# Nanobody substitutions against a GIY-YIG domain-containing protein

The target is a GIY-YIG domain-containing protein from Chitinophagaceae: MIYTVYILFAPQYNKHYTGFTTDLELRLKSHNEFGKDWTARYRPWKLIYTKEFDTKALAMAFEKWLKTGVGRDFVKTLPH

The starting nanobody, numbered sequentially along its chain: DVQLVESGGGLVNPGGSLRLSCAASGRNASSYDMGWFRQAPGKEREFVVAISPLGFTVDAVSLEGRFTISRDNAKNTVYLQINSLRPEDTAVYYCASYEGGDSGDYTDLDENAYWGQGTLVTVSS

Backbone model:
Amino acid sequence: MIYTVYILFAPQYNKHYTGFTTDLELRLKSHNEFGKDWTARYRPWKLIYTKEFDTKALAMAFEKWLKTGVGRDFVKTLPH
Amino acid sequence: DVQLVESGGGLVNPGGSLRLSCAASGRNASSYDMGWFRQAPGKEREFVVAISPLGFTVDAVSLEGRFTISRDNAKNTVYLQINSLRPEDTAVYYCASYEGGDSGDYTDLDENAYWGQGTLVTVSS
Repeated sequence: MIYTVYILFAPQYNKHYTGFTTDLELRLKSHNEFGKDWTARYRPWKLIYTKEFDTKALAMAFEKWLKTGVGRDFVKTLPH
Repeated sequence: DVQLVESGGGLVNPGGSLRLSCAASGRNASSYDMGWFRQAPGKEREFVVAISPLGFTVDAVSLEGRFTISRDNAKNTVYLQINSLRPEDTAVYYCASYEGGDSGDYTDLDENAYWGQGTLVTVSS
């Protein structure tokens, strides 16, 4: 099972979202089309980063790390 | 409080390699995220690479993987290996420690980094 950590960017609101999933295509459609969580109010979302992991534990740990000050500095270096 | 002391800078030829060191001291220094930044003359300080206590790393995409961070927790030291050096890599390199970033969210709560004094790397042109 492959777990994908991803970062989204909402250009109109200058917002980022970090998460992980086992089905990236479906999860992106949820964020941009049919989902009802808070990310729905900031559509559209652009995918700017992915990294794959073999275990849920590693993906969760990396996602949490990206949500720290290190992640903020790293995200600034990505193509938006 | 954390104190950071960089070393290893100097003059190198294009295509060469250099290893920078950052010795950290202070309470719980091994439990912090550590990173490297650089500032070329007349430019803003930019992110280079960072490492977590668990060994996760991220690096600036524009640097094409030429910069590798590692850490030795027994010595409370992080290293920056710089390969295939280019003249545009000439800068003062700063070690940084991310403290106080216990929040897991992208928020306005950062700004709690400790910085070293920097070490100059000059790549001859």

All structures here are predicted, and each effect comes from comparing computed interfaces, not from measurement.

## The binder's CDR2 and CDR3

What happens if the binder takes T57N and D59W in CDR2, plus Y98I and D110S in CDR3? T57 grazes target F62 and W65, D59 grazes target F74 and T77, and D110 has no steady contact. Y98 rests on target G69 and V70 and hydrogen-bonds to target D73.

The variant comes out far behind in the prediction, with no reliable pose, so the starting design remains the baseline, the best so far. Isoleucine cannot make tyrosine's hydrogen bond, though any of the four changes could contribute.

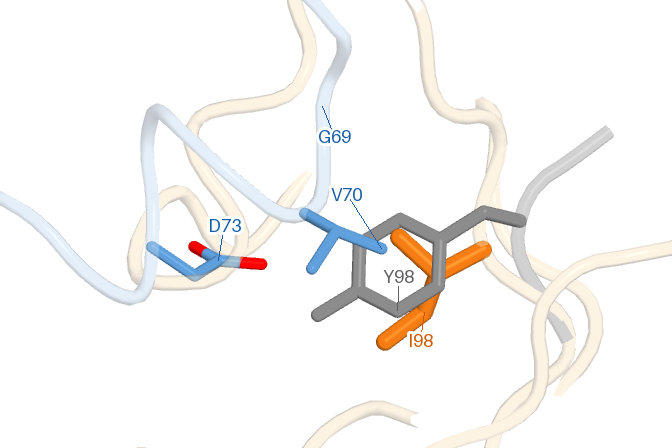
Y98I laid onto the earlier pose near target G69, V70 and D73, with the old side chain gray, the new one orange and target residues blue. Only one of the repeated predictions is pictured each time, with dashes for its possible hydrogen bonds; only those that persist from model to model count as bonds in the text.

How about S103P and D108Y, both in CDR3? S103 only brushes target K67, and D108 holds no steady contact.

This pair is predicted to bind better and becomes the baseline. Y108 now lies against target R72, while P103 brushes target K64. An aromatic ring makes a good partner for arginine's flat, charged end, and proline may steady the loop, but their contributions cannot be separated.

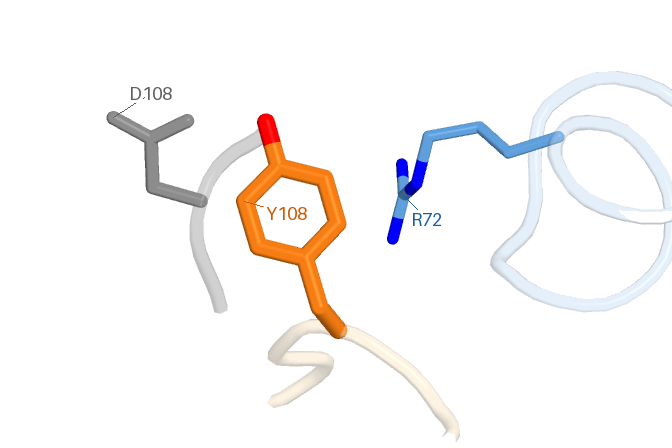
D108Y beside target R72, with the old binder laid onto the new pose.

S52 in the binder's CDR2 sits against target W65. What does S52R do there?

It is predicted to be severely damaging, and no convincing complex forms in the model. Arginine can pair well with tryptophan, but it needs room, and a space that suits serine is probably too tight.

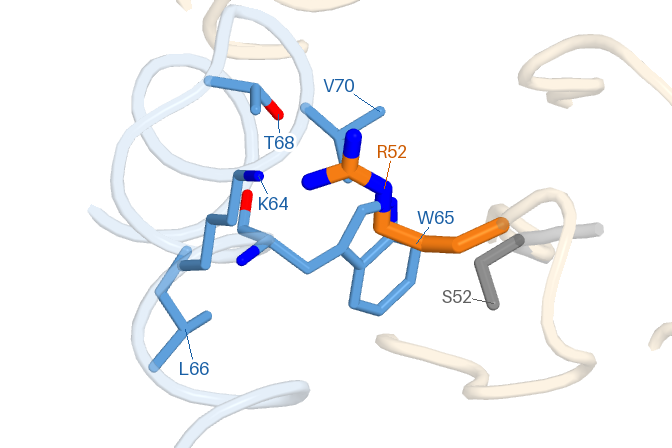
S52R laid onto the earlier pose, among target K64, W65, L66, T68 and V70.

The next step combines D33T in CDR1 with Y98N. D33 hydrogen-bonds to target W65 and touches both it and target V70, while Y98 spans target G69, V70 and D73. How do these polar replacements fare?

They underperform badly in silico, leaving the pose uncertain. Asparagine can donate hydrogen bonds but lacks tyrosine's reach and broad face. Threonine's share in the loss is unknown.

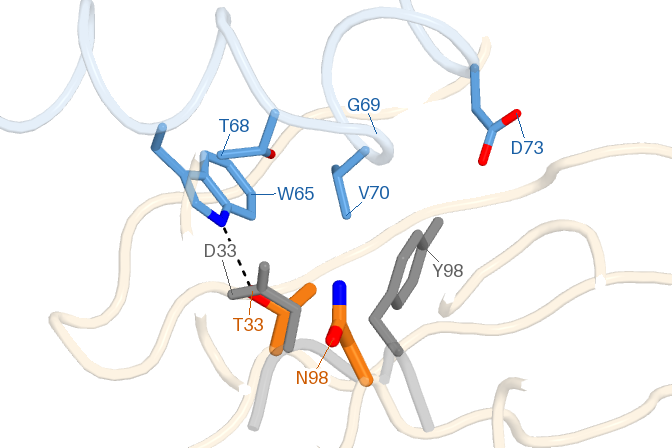
D33T and Y98N with target W65, T68, G69, V70 and D73.

What if I51W, F56I and V58Y in CDR2 come together with Y108W? I51 skims target W65, and Y108 leans on target R72. F56 meets target L58, A61, F62 and W65, and V58 nestles against target F62, W65 and F74.

The prediction puts this variant far behind and cannot place it confidently. Removing one ring and adding bulk nearby may spoil the fit to this hydrophobic, helical surface, although no single substitution can be blamed.

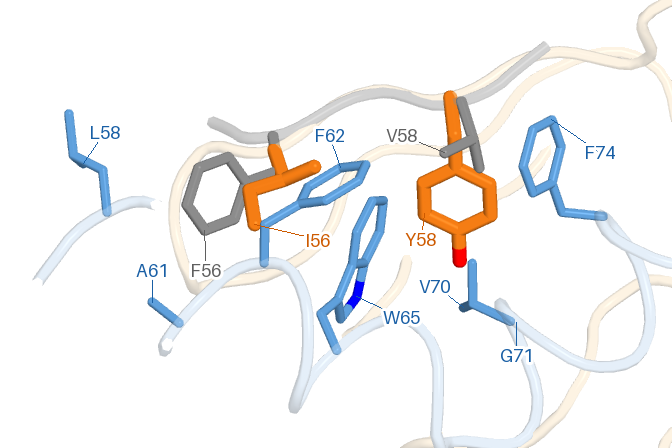
F56I and V58Y laid onto the earlier pose, facing target L58, A61, F62, W65 and F74.

Within CDR3, what follows from Y98M, P103D, Y106S and Y108Q? Y98 holds its hydrogen bond to target D73, P103 brushes target K64, and Y108 contacts target R72. Y106, which touched that arginine at the start, has no steady partner in this baseline.

Predicted binding is much worse, with no dependable pose. The loop gives up three aromatic rings and a proline at once, so both its contacts and its shape may suffer.

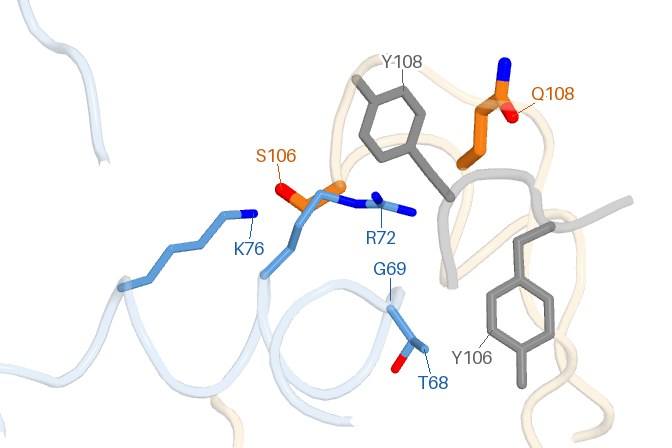
Y106S and Y108Q laid onto the earlier pose, near target T68, G69, R72 and K76.

## Around target W65

What does V58Y do alone, where the binder's valine meets target F62, W65 and F74?

It falls far behind in the prediction, and the binder finds no settled position. Aromatic neighbours do not guarantee room for another ring. Valine probably fills the gap between them, where tyrosine would crowd it. This change could by itself account for the loss in the earlier combination containing it.

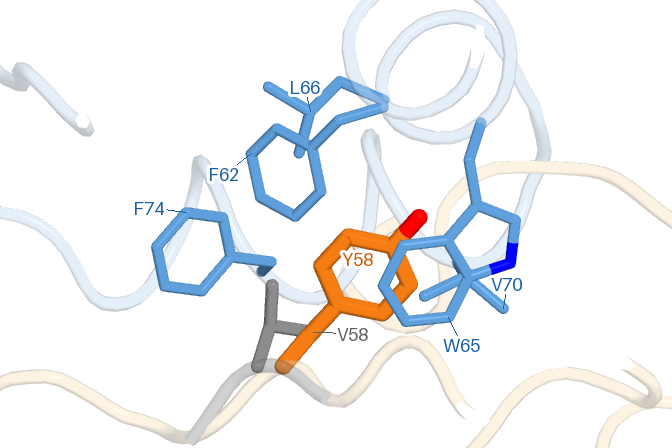
V58Y laid onto the earlier pose, beside target F62, W65, L66, V70 and F74.

And F56L, at the binder ring that covers target L58, A61, F62 and W65?

Though it keeps the position hydrophobic, the substitution is predicted to be highly damaging and yields no trustworthy pose. Leucine is smaller and lacks a flat face, which suggests that this patch needs phenylalanine's shape as well as its oiliness.

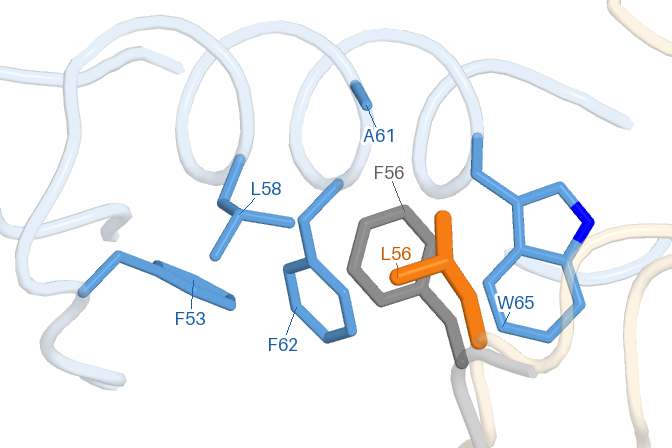
F56L with target F53, L58, A61, F62 and W65.

How does the binder respond to A50N and D59P in CDR2, with Y108Q and L109P in CDR3? A50 sits on target V70, D59 lightly touches target F74 and T77, and Y108 meets target R72. L109 has no steady contact.

The combination underperforms heavily in silico, and its placement is unresolved. Asparagine brings a larger, polar group to a hydrophobic contact, and the prolines may distort the backbone. Either explanation is plausible, and neither is isolated.

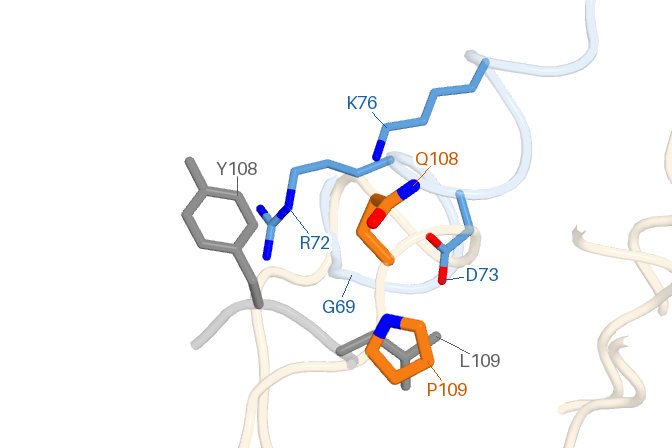
Y108Q and L109P laid onto the earlier pose, near target G69, R72, D73 and K76.

Now take D33Q with Y98L. D33 contacts target W65 and V70, and Y98 contacts target G69, V70 and D73, each making a hydrogen bond. What does the exchange bring?

It brings much worse predicted binding and no credible pose. Leucine has no hydroxyl to offer target D73, and glutamine may be too long beside target W65. Because Y98 changes again, this step says little about position 33 itself.

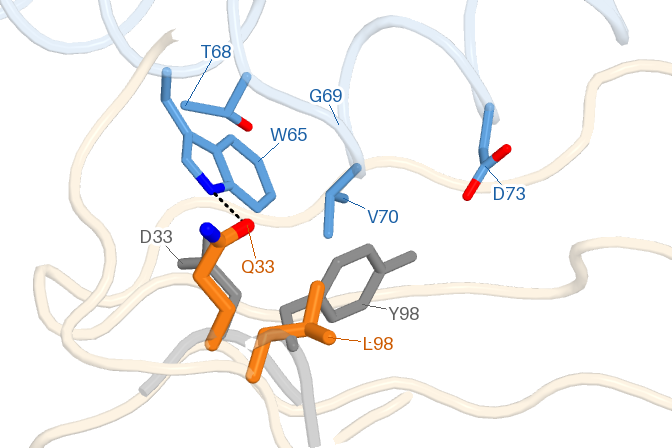
D33Q and Y98L with target W65, T68, G69, V70 and D73.

What about D33S alone, replacing the binder aspartate that hydrogen-bonds to target W65 and presses on it and target V70?

This variant comes out far ahead in the prediction and becomes the baseline. S33 keeps the hydrogen bond while shedding the other packing, and binder F56 picks up contact with target F53. Burying a charge against a hydrophobic surface is costly, so a small, neutral hydroxyl probably supplies the bond more cheaply and lets CDR2 settle.

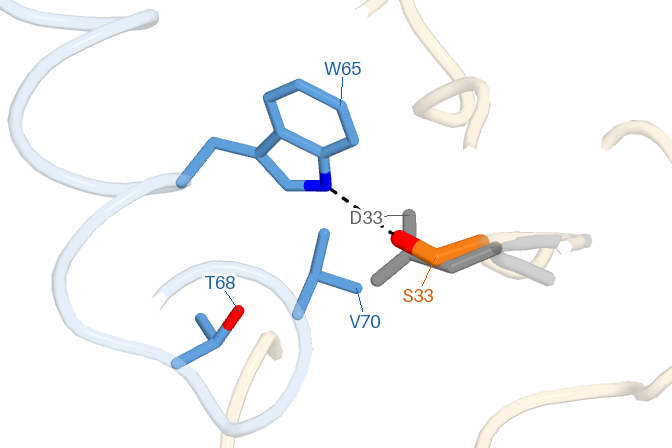
D33S beside target W65, T68 and V70.

In this baseline, binder F56 reaches target F53, L58, A61, F62 and W65, while binder D110 lies near the like charge of target D73. What is the net effect of F56M with D110G?

The pair is predicted to bind much worse, and the pose shifts. M56 retains target A61, F62 and W65 but loses target F53 and L58, and G110 has no steady contact. Any relief of charge repulsion seems outweighed by the lost ring, in keeping with F56L, although glycine may also loosen CDR3.

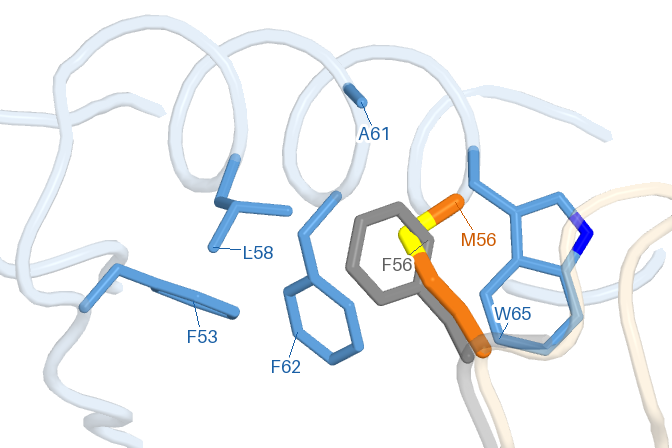
F56M with target F53, L58, A61, F62 and W65.

## CDR3 and the neighbouring loops

Neither L109 nor N112 in the binder's CDR3 steadily touches the target. What comes of L109G with N112Y?

Together they are predicted to be very damaging, and the model gives no firm pose. Lost contacts do not explain this, so a change in loop shape or a clash from the new ring is only a guess.

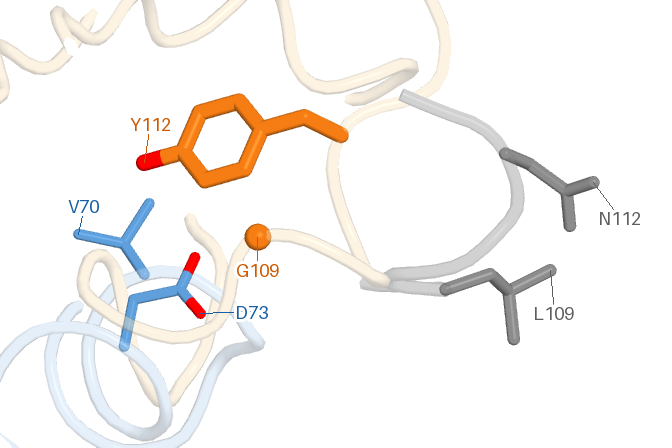
L109G and N112Y laid onto the earlier pose, near target V70 and D73.

What does L109G do by itself, removing a side chain that has no steady target partner?

It is predicted to be tolerated, about level with the baseline, and is not carried forward. G109 makes no steady contact either. The previous loss therefore points to N112Y, alone or in combination with the glycine.

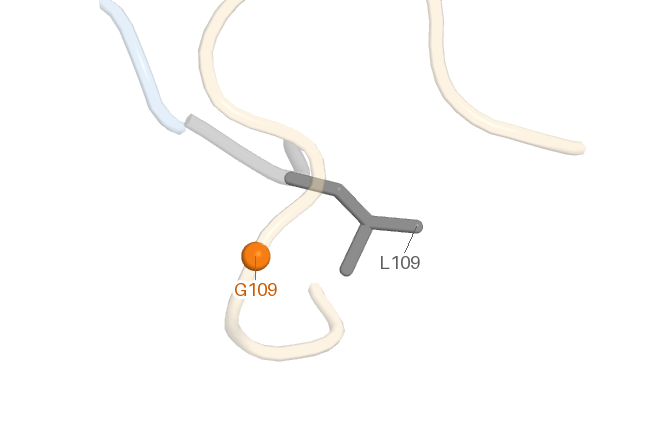
L109G, with no target residue close enough to be drawn.

Suppose L109G is joined by Y32N in CDR1, L54S in CDR2 and G100P in CDR3. Of the old residues, only L54 reaches the target, grazing its A61. How does this set compare?

It trails far behind in silico, without a reliable pose. Since L109G alone is neutral, the other substitutions are implicated. Proline may forbid a backbone shape that glycine allows, or Y32 and L54 may support their loops; the contacts cannot decide.

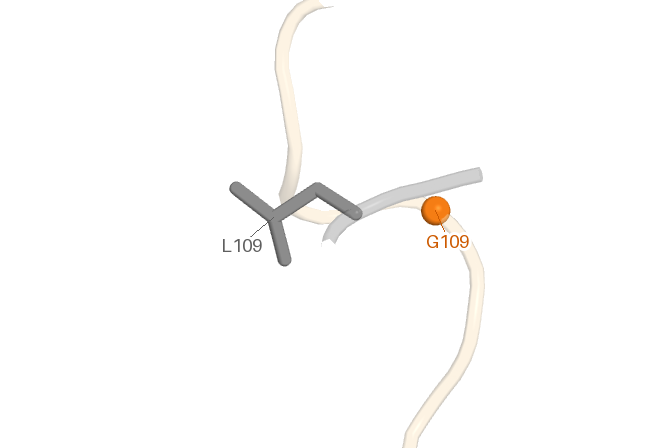
L109G laid onto the earlier pose, with no target residue near enough to show.

What about A50R, S52P and F56I in CDR2, together with Y108R? A50 lies against target W65 and V70, S52 against target W65, and F56 across the patch from target F53 to W65. Y108 no longer has a steady contact in this baseline.

Binding is predicted to be far worse, and no clear pose emerges. Arginine probably overfills alanine's space, proline constrains the backbone, and isoleucine removes the ring. Their separate costs remain unknown.

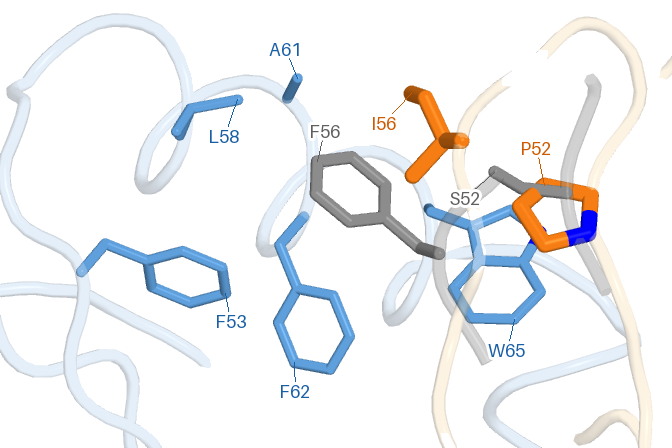
F56I and S52P laid onto the earlier pose, by target F53, L58, A61, F62 and W65.

## Facing target G69 to D73

So far, binder Y98 has changed only in company. It lies over target G69, V70 and D73 and hydrogen-bonds to the last. What does Y98V alone show?

The variant comes out far behind in the prediction. V98 merely grazes target V70, and the hydrogen bond is gone. Target G69, having no side chain, likely offers a flat spot that a ring can cover and valine cannot reach.

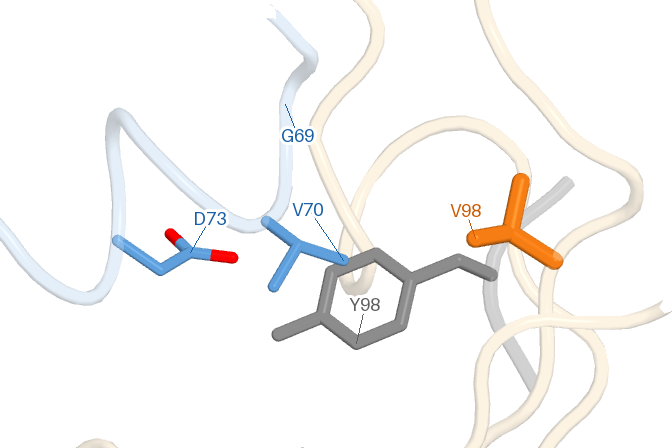
Y98V with target G69, V70 and D73.

How does Y98T fare, putting a different hydroxyl-bearing residue in place of the tyrosine bonded to target D73?

It too underperforms greatly in silico, this time with no dependable pose. Threonine's hydroxyl sits close to the backbone, probably too far from the aspartate. All the replacements tried here fit a need for the ring, its distant hydroxyl, or both.

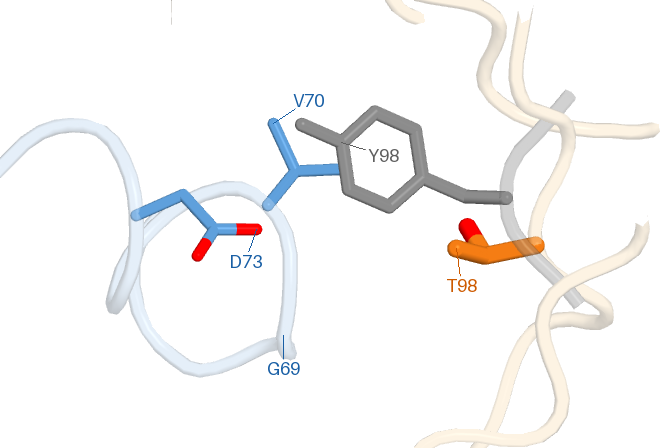
Y98T with target G69, V70 and D73.

What happens with N28T in CDR1 and G104S, T107S and A113V in CDR3? None of the old residues has a steady target contact in the baseline, although T107 began with a backbone hydrogen bond to target R72.

The set outperforms the baseline in silico and is kept. The new residues make no steady contacts either, but binder E111 now rests on target G69 and hydrogen-bonds to its backbone. CDR3 may have settled into a more favorable shape, with no one substitution identifiable as the cause.

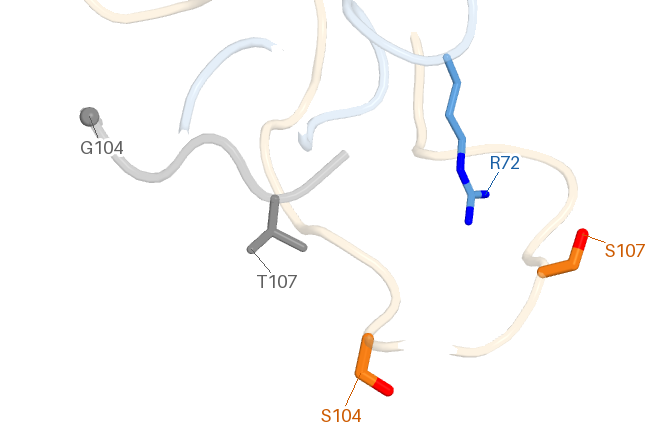
T107S and G104S with target R72, the old binder laid onto the new pose.

## What this target wants

The best design carries N28T, D33S, S103P, G104S, T107S, D108Y and A113V. It has a confidently modelled interface and is predicted to bind far better than the start.

Its sequence is: DVQLVESGGGLVNPGGSLRLSCAASGRTASSYSMGWFRQAPGKEREFVVAISPLGFTVDAVSLEGRFTISRDNAKNTVYLQINSLRPEDTAVYYCASYEGGDPSDYSYLDENVYWGQGTLVTVSS

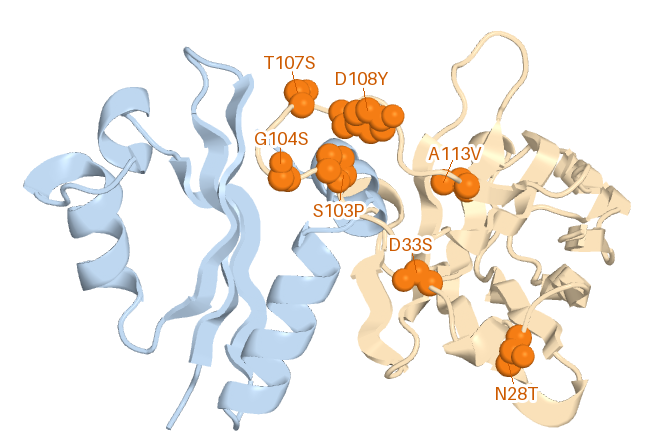
The final complex, with the target pale blue, the binder pale orange and side chains that differ from the start as orange spheres.

The predictions favor a close fit around target W65 and its hydrophobic neighbours. On the binder, that means phenylalanine at 56, compact valine at 58, small residues at 50 and 52, and a small, neutral hydrogen-bonding serine at 33. They also favor tyrosine at 98, covering target G69 and V70 and bonding to target D73.

Binder E111 adds a backbone hydrogen bond to target G69. Framework residues F37, F47 and A60 complete the modelled interface along target D73, F74 and T77, though they are never varied.

The changes to avoid, by these predictions, are losing the rings at 56 and 98, adding bulk at 52 or 58, and keeping aspartate at 33. Loop positions without steady contacts also deserve care, since changing them can move predicted binding in either direction.